# Editing a nanobody against a bacterial NusB/RsmB/TIM44 domain-containing protein

The target was a bacterial NusB/RsmB/TIM44 domain-containing protein.

Target sequence: MKDFRAISFESIFNSDINFEHTEVVKNKLEDNQLLRCNQLLENTKLNNERIINSIETYSNNWSYARIGKVEKCTLILGISELIMNLTPKKVVISEWVKLTDKHSSQSGAKFVNGILNAVSNEIE

Starting nanobody (VHH), numbered sequentially along the chain: QLQLVESGGGLVQAGGSMRLSCAASRNLKYQPMGWHRQAPGKQRELVAKIFRDNINYADSVKGRFTISRDNTKNTVYLQMNSLKVEDTAVYYCAADLPVLGKSYWGQGTQVTVSS

Predicted starting complex, target first:
Amino acid sequence: MKDFRAISFESIFNSDINFEHTEVVKNKLEDNQLLRCNQLLENTKLNNERIINSIETYSNNWSYARIGKVEKCTLILGISELIMNLTPKKVVISEWVKLTDKHSSQSGAKFVNGILNAVSNEIE
Amino acid sequence: QLQLVESGGGLVQAGGSMRLSCAASRNLKYQPMGWHRQAPGKQRELVAKIFRDNINYADSVKGRFTISRDNTKNTVYLQMNSLKVEDTAVYYCAADLPVLGKSYWGQGTQVTVSS
Repeated sequence: MKDFRAISFESIFNSDINFEHTEVVKNKLEDNQLLRCNQLLENTKLNNERIINSIETYSNNWSYARIGKVEKCTLILGISELIMNLTPKKVVISEWVKLTDKHSSQSGAKFVNGILNAVSNEIE
Repeated sequence: QLQLVESGGGLVQAGGSMRLSCAASRNLKYQPMGWHRQAPGKQRELVAKIFRDNINYADSVKGRFTISRDNTKNTVYLQMNSLKVEDTAVYYCAADLPVLGKSYWGQGTQVTVSS
């Protein structure tokens, strides 16, 4: 059963990370999960510039264009969820790192983990 | 909020040395920090930047200036050796907090190098 993070990931992955045209997939299985998905995607749109700037900053001179699509998606959404500050930071980081490992690699997961930890340090 | 306070500036003879300090009001271990300078009539320019294991210097200061960080004191240093008259500027400490959408700057410290 998919949770709101998996649904949000699929939404922006399928839109080629185009926030202006990202559409939320309506899913009747879990109304709470759909609500959280919409909240996450809306926050992502509202904070797009800050999210991208933070990825560029914390990737330590690694070009944004060279970051893999899975890692881009999980970073974008993970940073958006950290900004929302509704879920404990350690849980947020763990879930997005796990999703990265599932769809990419252990090295991708370590990369995402490093950036999300740096972002979380800005947020109390 | 986050505050950055520079110290250590002043008047120094050409060929001399000076150390600038930038004290942060909280731990910025995970954030890029650096020194910029602005000479009279010129745009503010990057001097040195430190982030994790990476240190970057402007070409004009390589080999003469050293940036370092002491996370136990929340302080970033700029050691300036073999100073030249063209190093005369107001030096600013900066930290990048891109998630908060802000670059934080100190008020600056004047460095004047006399011949």

All structures and effects on binding were predicted rather than measured, and may be mistaken.

## Round 1: P32L

The CDR1 edit P32L was predicted to impair binding. The proline had rested against target T57, while the leucine variant could not be placed reliably on the target. The larger side chain may not have fitted in this setting. The starting design remained the current lead.

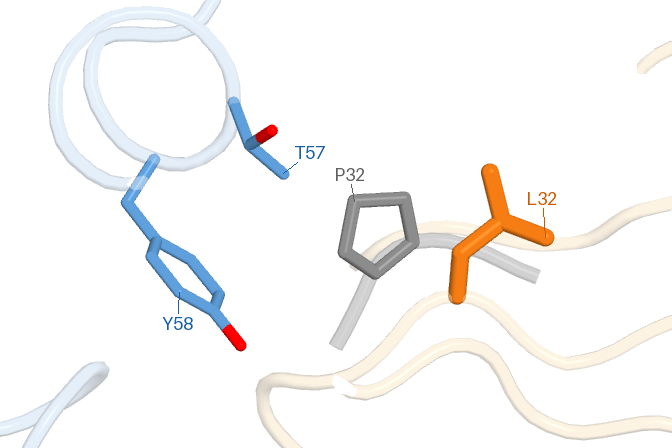
P32L near target T57 and Y58, with the old side chain in gray, the new one in orange and target residues in blue. Only one of the repeated predictions is pictured each time, with dashes for its possible hydrogen bonds; the discussion ignores those that don't recur across predictions.

## Round 2: V99L/G101Q

With V99L/G101Q in CDR3, the nanobody was more likely to bind, by the model, and became the current lead. Binder position 99 kept its backbone hydrogen bonds to target R50 and E122 and its hydrophobic contacts with I83, V119 and I123. The longer leucine also reached target S54 and I79. Binder Q101 lay against target R50, which glycine had only grazed.

Elsewhere, binder L100 gained packing against target E122, and binder Q31 lost its hydrogen bond to target N121. Fuller packing plausibly explained the gain, though neither edit was tested alone.

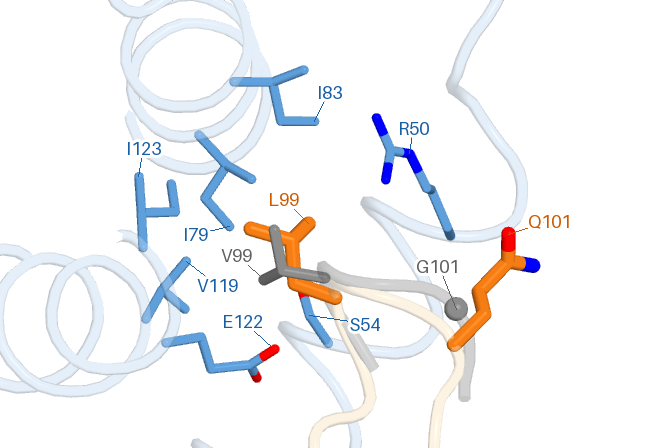
V99L/G101Q with target R50, S54, I79, I83, V119, E122 and I123.

## Round 3: R52G

R52G, in CDR2, was predicted to improve binding and was carried forward. The arginine had formed a hydrogen bond to the backbone of target Y58, whereas glycine made no lasting contact. The contacts did not explain the gain, although less bulk or a more flexible loop might have helped.

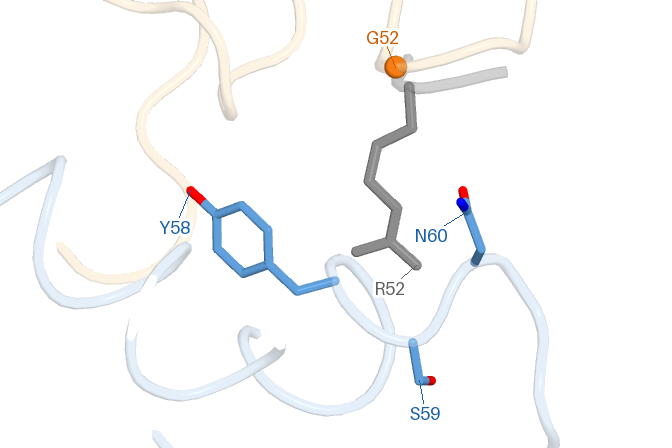
R52G beside target Y58, S59 and N60.

## Round 4: Q31L/Q101Y

The model rated Q31L/Q101Y far less likely to bind than the current lead, and both edits were dropped. In CDR1, Q31 had hydrogen-bonded to target Y58 and the backbone of A118 while lying against N121 and E122. Leucine, whose side chain cannot form such bonds, only brushed Y58 and E122.

In CDR3, Y101 kept the contact with target R50 and added N53. Binder P98 gained a backbone hydrogen bond to that asparagine, and binder L99 lost target V119. Removal of the Q31 amide was a plausible cause, but this round did not separate the edits.

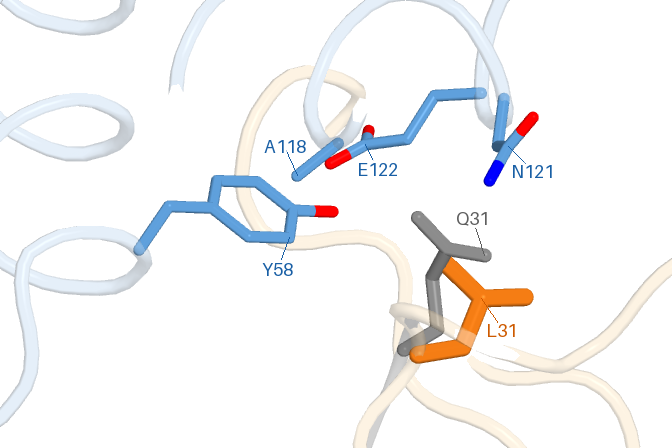
Q31L with target Y58, A118, N121 and E122.

## Round 5: L97F

L97F in CDR3 was predicted to impair binding greatly and was not kept. Either side chain lay against target E122, so the losses appeared elsewhere, in CDR1. Binder R26 and Q31 lost hydrogen bonds to the target backbone at E122 and A118, respectively, and binder Y30 parted from target N121. The bulkier ring may have nudged CDR1 away from this helix.

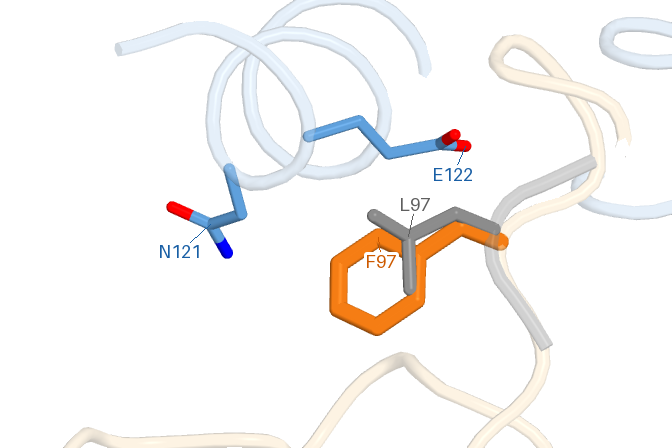
L97F next to target N121 and E122.

## Round 6: F51D

The CDR2 edit F51D made binding far less likely in the model, leaving the current lead unchanged. The phenylalanine had sat against target T57 and Y58, and no dependable complex emerged with aspartate. A short, charged side chain was probably a poor substitute for a ring covering the target's tyrosine.

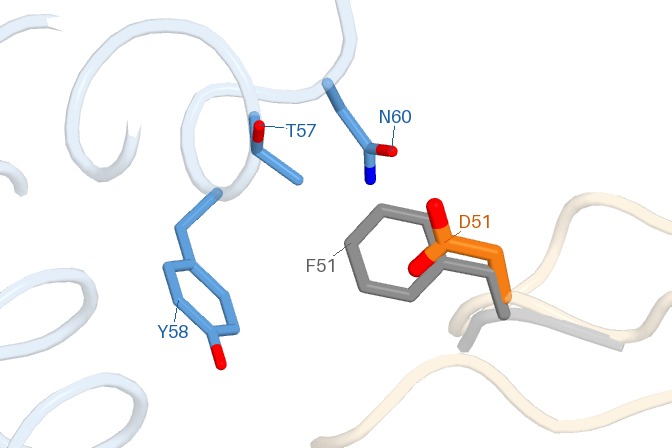
F51D laid onto the earlier design's pose, with target T57, Y58 and N60.

## Round 7: Q31T

Predicted binding fell sharply with Q31T, and the edit was discarded. Threonine made only glancing contact with target Y58 and lacked glutamine's hydrogen bonds to Y58 and the A118 backbone. Binder R26 also lost its bond to the target E122 backbone, although the backbone of binder L99 gained one to target S54. Polarity alone seemed insufficient at position 31, which apparently needed glutamine's reach as well.

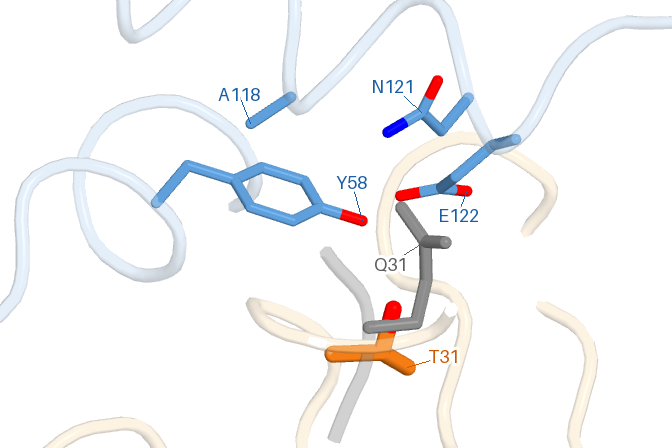
Q31T with target Y58, A118, N121 and E122.

## Round 8: P32L

P32L, now on a design carrying R52G/V99L/G101Q, was predicted to improve binding greatly and gave the new current lead. By this point the proline had no consistent contact with the target. Leucine settled against target Y58, and the nanobody shifted. Binder Y30 traded target N121 for G114 and N117, binder F51 also reached G114, and binder R26 gave up its hydrogen bonds to the target backbone at N121 and E122.

The same edit had been unfavorable in round 1. The intervening edits may have allowed an orientation that accommodated leucine, but which of them mattered was not established.

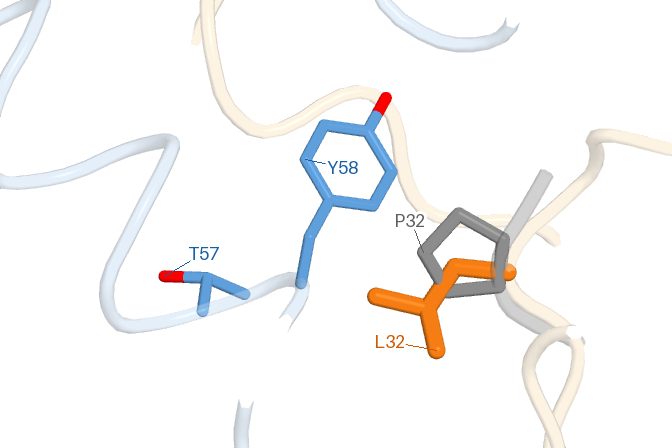
P32L with target T57 and Y58, the old binder laid onto the new pose.

## Round 9: L97F

Repeating L97F left predicted binding about the same, and the current lead kept its leucine. Phenylalanine again lay against target E122, while binder L99 exchanged target I123 for I79. The R26 and Y30 contacts that the binder had lost in round 5 were already gone, which might explain why the ring was now tolerated.

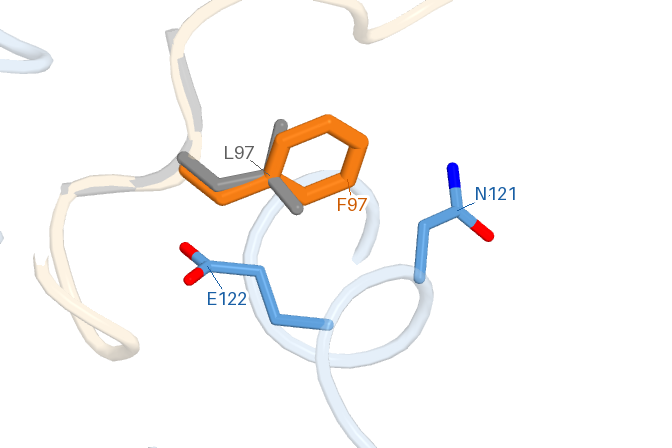
L97F alongside target N121 and E122.

## Round 10: F51A

By the model, F51A was far less likely to bind, so it was rejected. The ring had touched target Y58, G114, I115 and A118, none of which alanine engaged. The nanobody shifted, separating binder Y30 from target G114 and N117, and binder L32 from target Y58. Binder R26 regained its bonds to the target backbone at N121 and E122 and met E124.

Together with F51D, this suggested that the large nonpolar ring anchored the interface, since removing it was costly even without adding a charge.

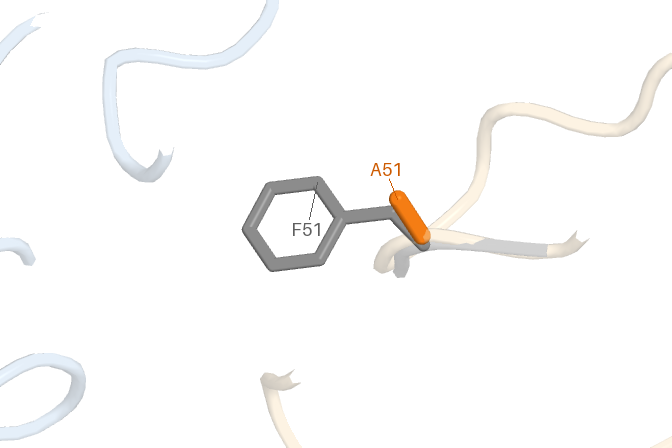
F51A with the old binder laid onto the new pose and no target residue near enough to draw.

## Round 11: N56L

N56L in CDR2 made little difference to predicted binding and was not adopted. Asparagine and leucine both only skimmed N60, in a target loop. The position seemed too peripheral for added hydrophobicity to matter.

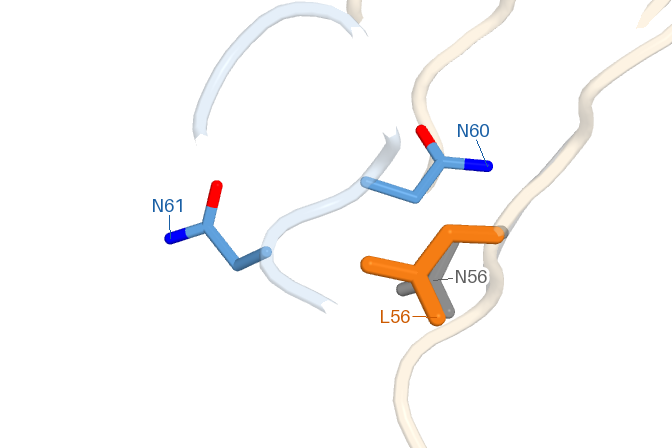
N56L near target N60 and N61.

## Round 12: L99H

L99H was predicted to impair binding severely, and the current lead stood. Leucine had nestled among target R50, S54, I83 and I123, with its backbone hydrogen-bonded to E122. The histidine variant had no reliable placement. Its polar, rigid ring probably suited this largely hydrophobic pocket less well than leucine or valine.

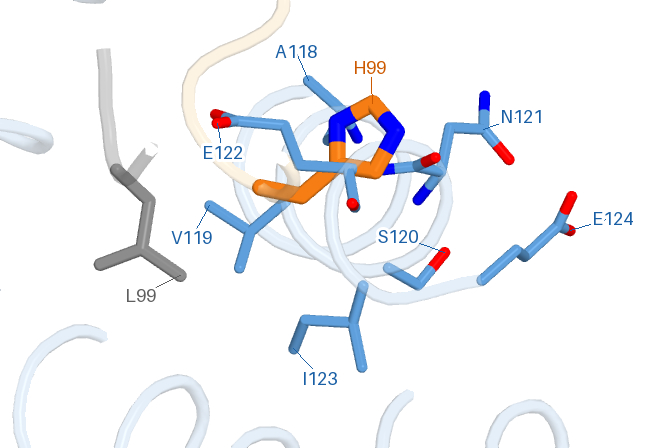
L99H laid onto the earlier design's pose, with target residues A118 through E124.

## Round 13: I55T/L97K

The I55T/L97K variant was about as likely to bind as the current lead, by the model, and neither edit was retained. Position 55 in CDR2 made no persistent target contact before or after. Binder K97 rested against target E122 as leucine had, with no salt bridge despite the opposite charges. The backbone of binder L99 gained a hydrogen bond to target S54, without evident benefit.

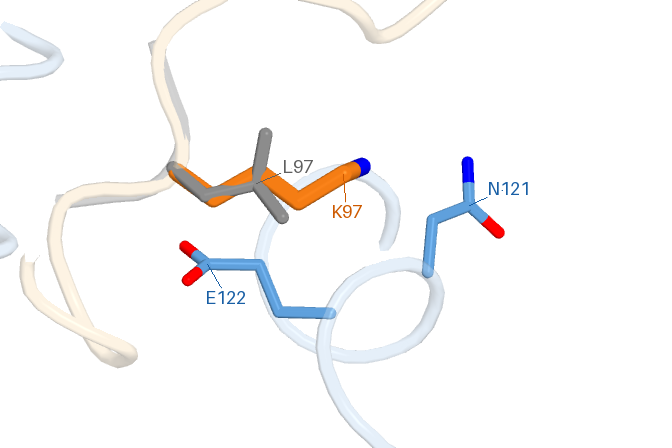
L97K beside target N121 and E122.

## Round 14: L97H

With L97H, predicted binding was essentially unchanged, and leucine stayed. Histidine preserved the contact with target E122, while binder N56 gained a hydrogen bond to target N61 and binder L99 reached target I79. In the current lead, position 97 appeared to accept quite varied chemistry.

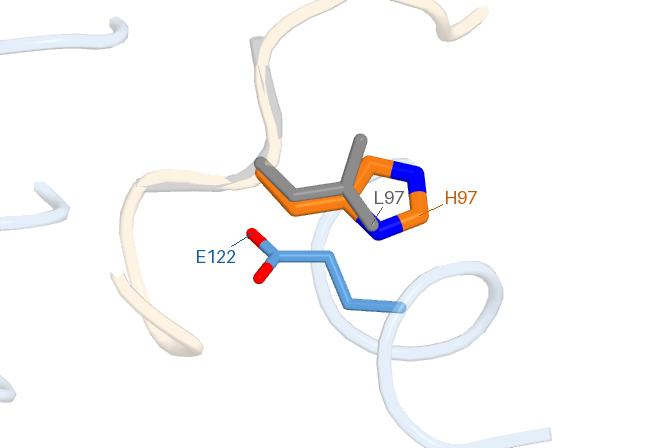
L97H with target E122.

## Round 15: P98N/L100H

The CDR3 pair P98N/L100H made the nanobody far less likely to bind in the model and was set aside. Binder P98 had fitted against target S54, T57 and Y58, and binder L100 had met target E122 through packing and a backbone hydrogen bond. The variant yielded no trustworthy complex. Losing proline's rigidity, leucine's nonpolar surface or both could have unsettled the loop around binder L99.

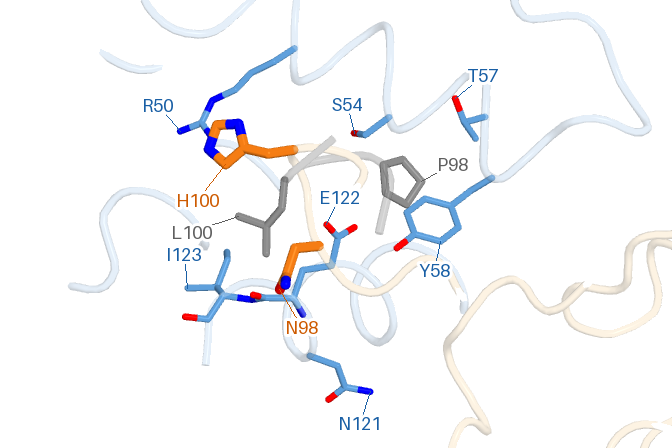
P98N/L100H laid onto the earlier design's pose, with target R50, S54, T57, Y58, N121, E122 and I123.

## Round 16: Y30F

Y30F in CDR1 was predicted to be roughly neutral for binding, and the current lead kept its tyrosine. Both rings lay across target G114, N117 and A118, suggesting that the hydroxyl contributed little.

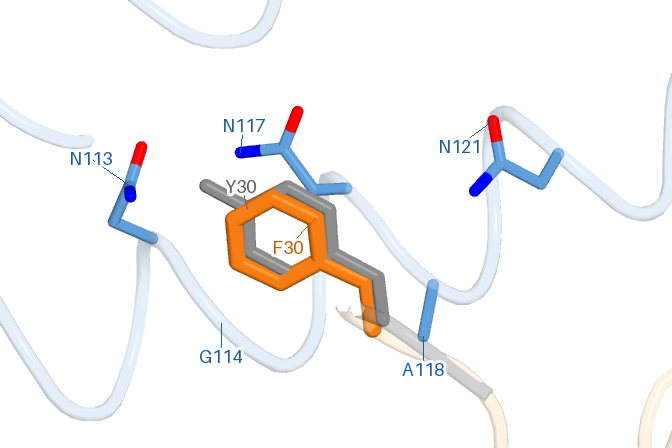
Y30F with target N113, G114, N117, A118 and N121.

## The final design

The best design overall came from round 8 and carried P32L/R52G/V99L/G101Q. By the model, it was far more likely to bind than the starting nanobody, and its interface was predicted with confidence.

Final sequence: QLQLVESGGGLVQAGGSMRLSCAASRNLKYQLMGWHRQAPGKQRELVAKIFGDNINYADSVKGRFTISRDNTKNTVYLQMNSLKVEDTAVYYCAADLPLLQKSYWGQGTQVTVSS

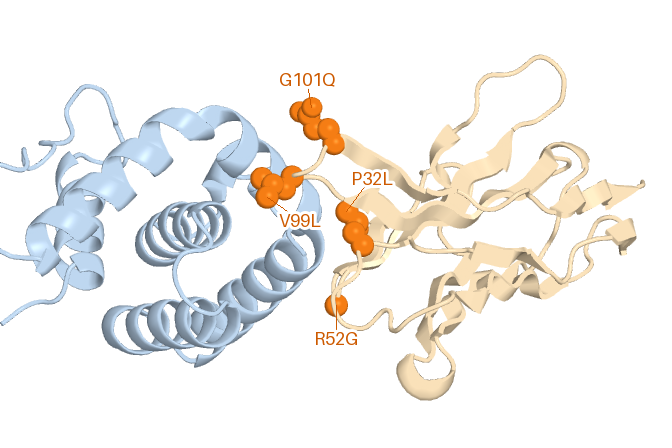
The whole final complex, with the target in pale blue, the binder in pale orange and side chains that differ from the start as orange spheres.

## What the target wanted from a binder

The predictions favored nonpolar side chains laid against the target's helices. Binder position 51 did best with an aromatic ring spanning target Y58, G114, I115 and A118. Position 99 suited an aliphatic residue such as leucine against target I83 and I123. The model favored keeping binder P98 and L100 on either side, with the backbones of L99 and L100 hydrogen-bonded to target E122. Leucine at binder position 32 added packing against target Y58, but helped only after the CDR2 and CDR3 edits were in place.

Either tyrosine or phenylalanine served at binder position 30, and positions 55, 56 and 97 tolerated the edits tried on the final design. Binder K49 touched target N60, and binder D53 formed a salt bridge with target K110, but neither was tested by an edit. Glutamine was preferred at binder position 31 before the nanobody shifted, although it was not among the final contacts.

The predictions argued against a small or charged residue at binder position 51, histidine at 99, and polar replacements at 98 and 100 together. They also favored retesting edits as the design changed, since both P32L and L97F fared differently on a later lead.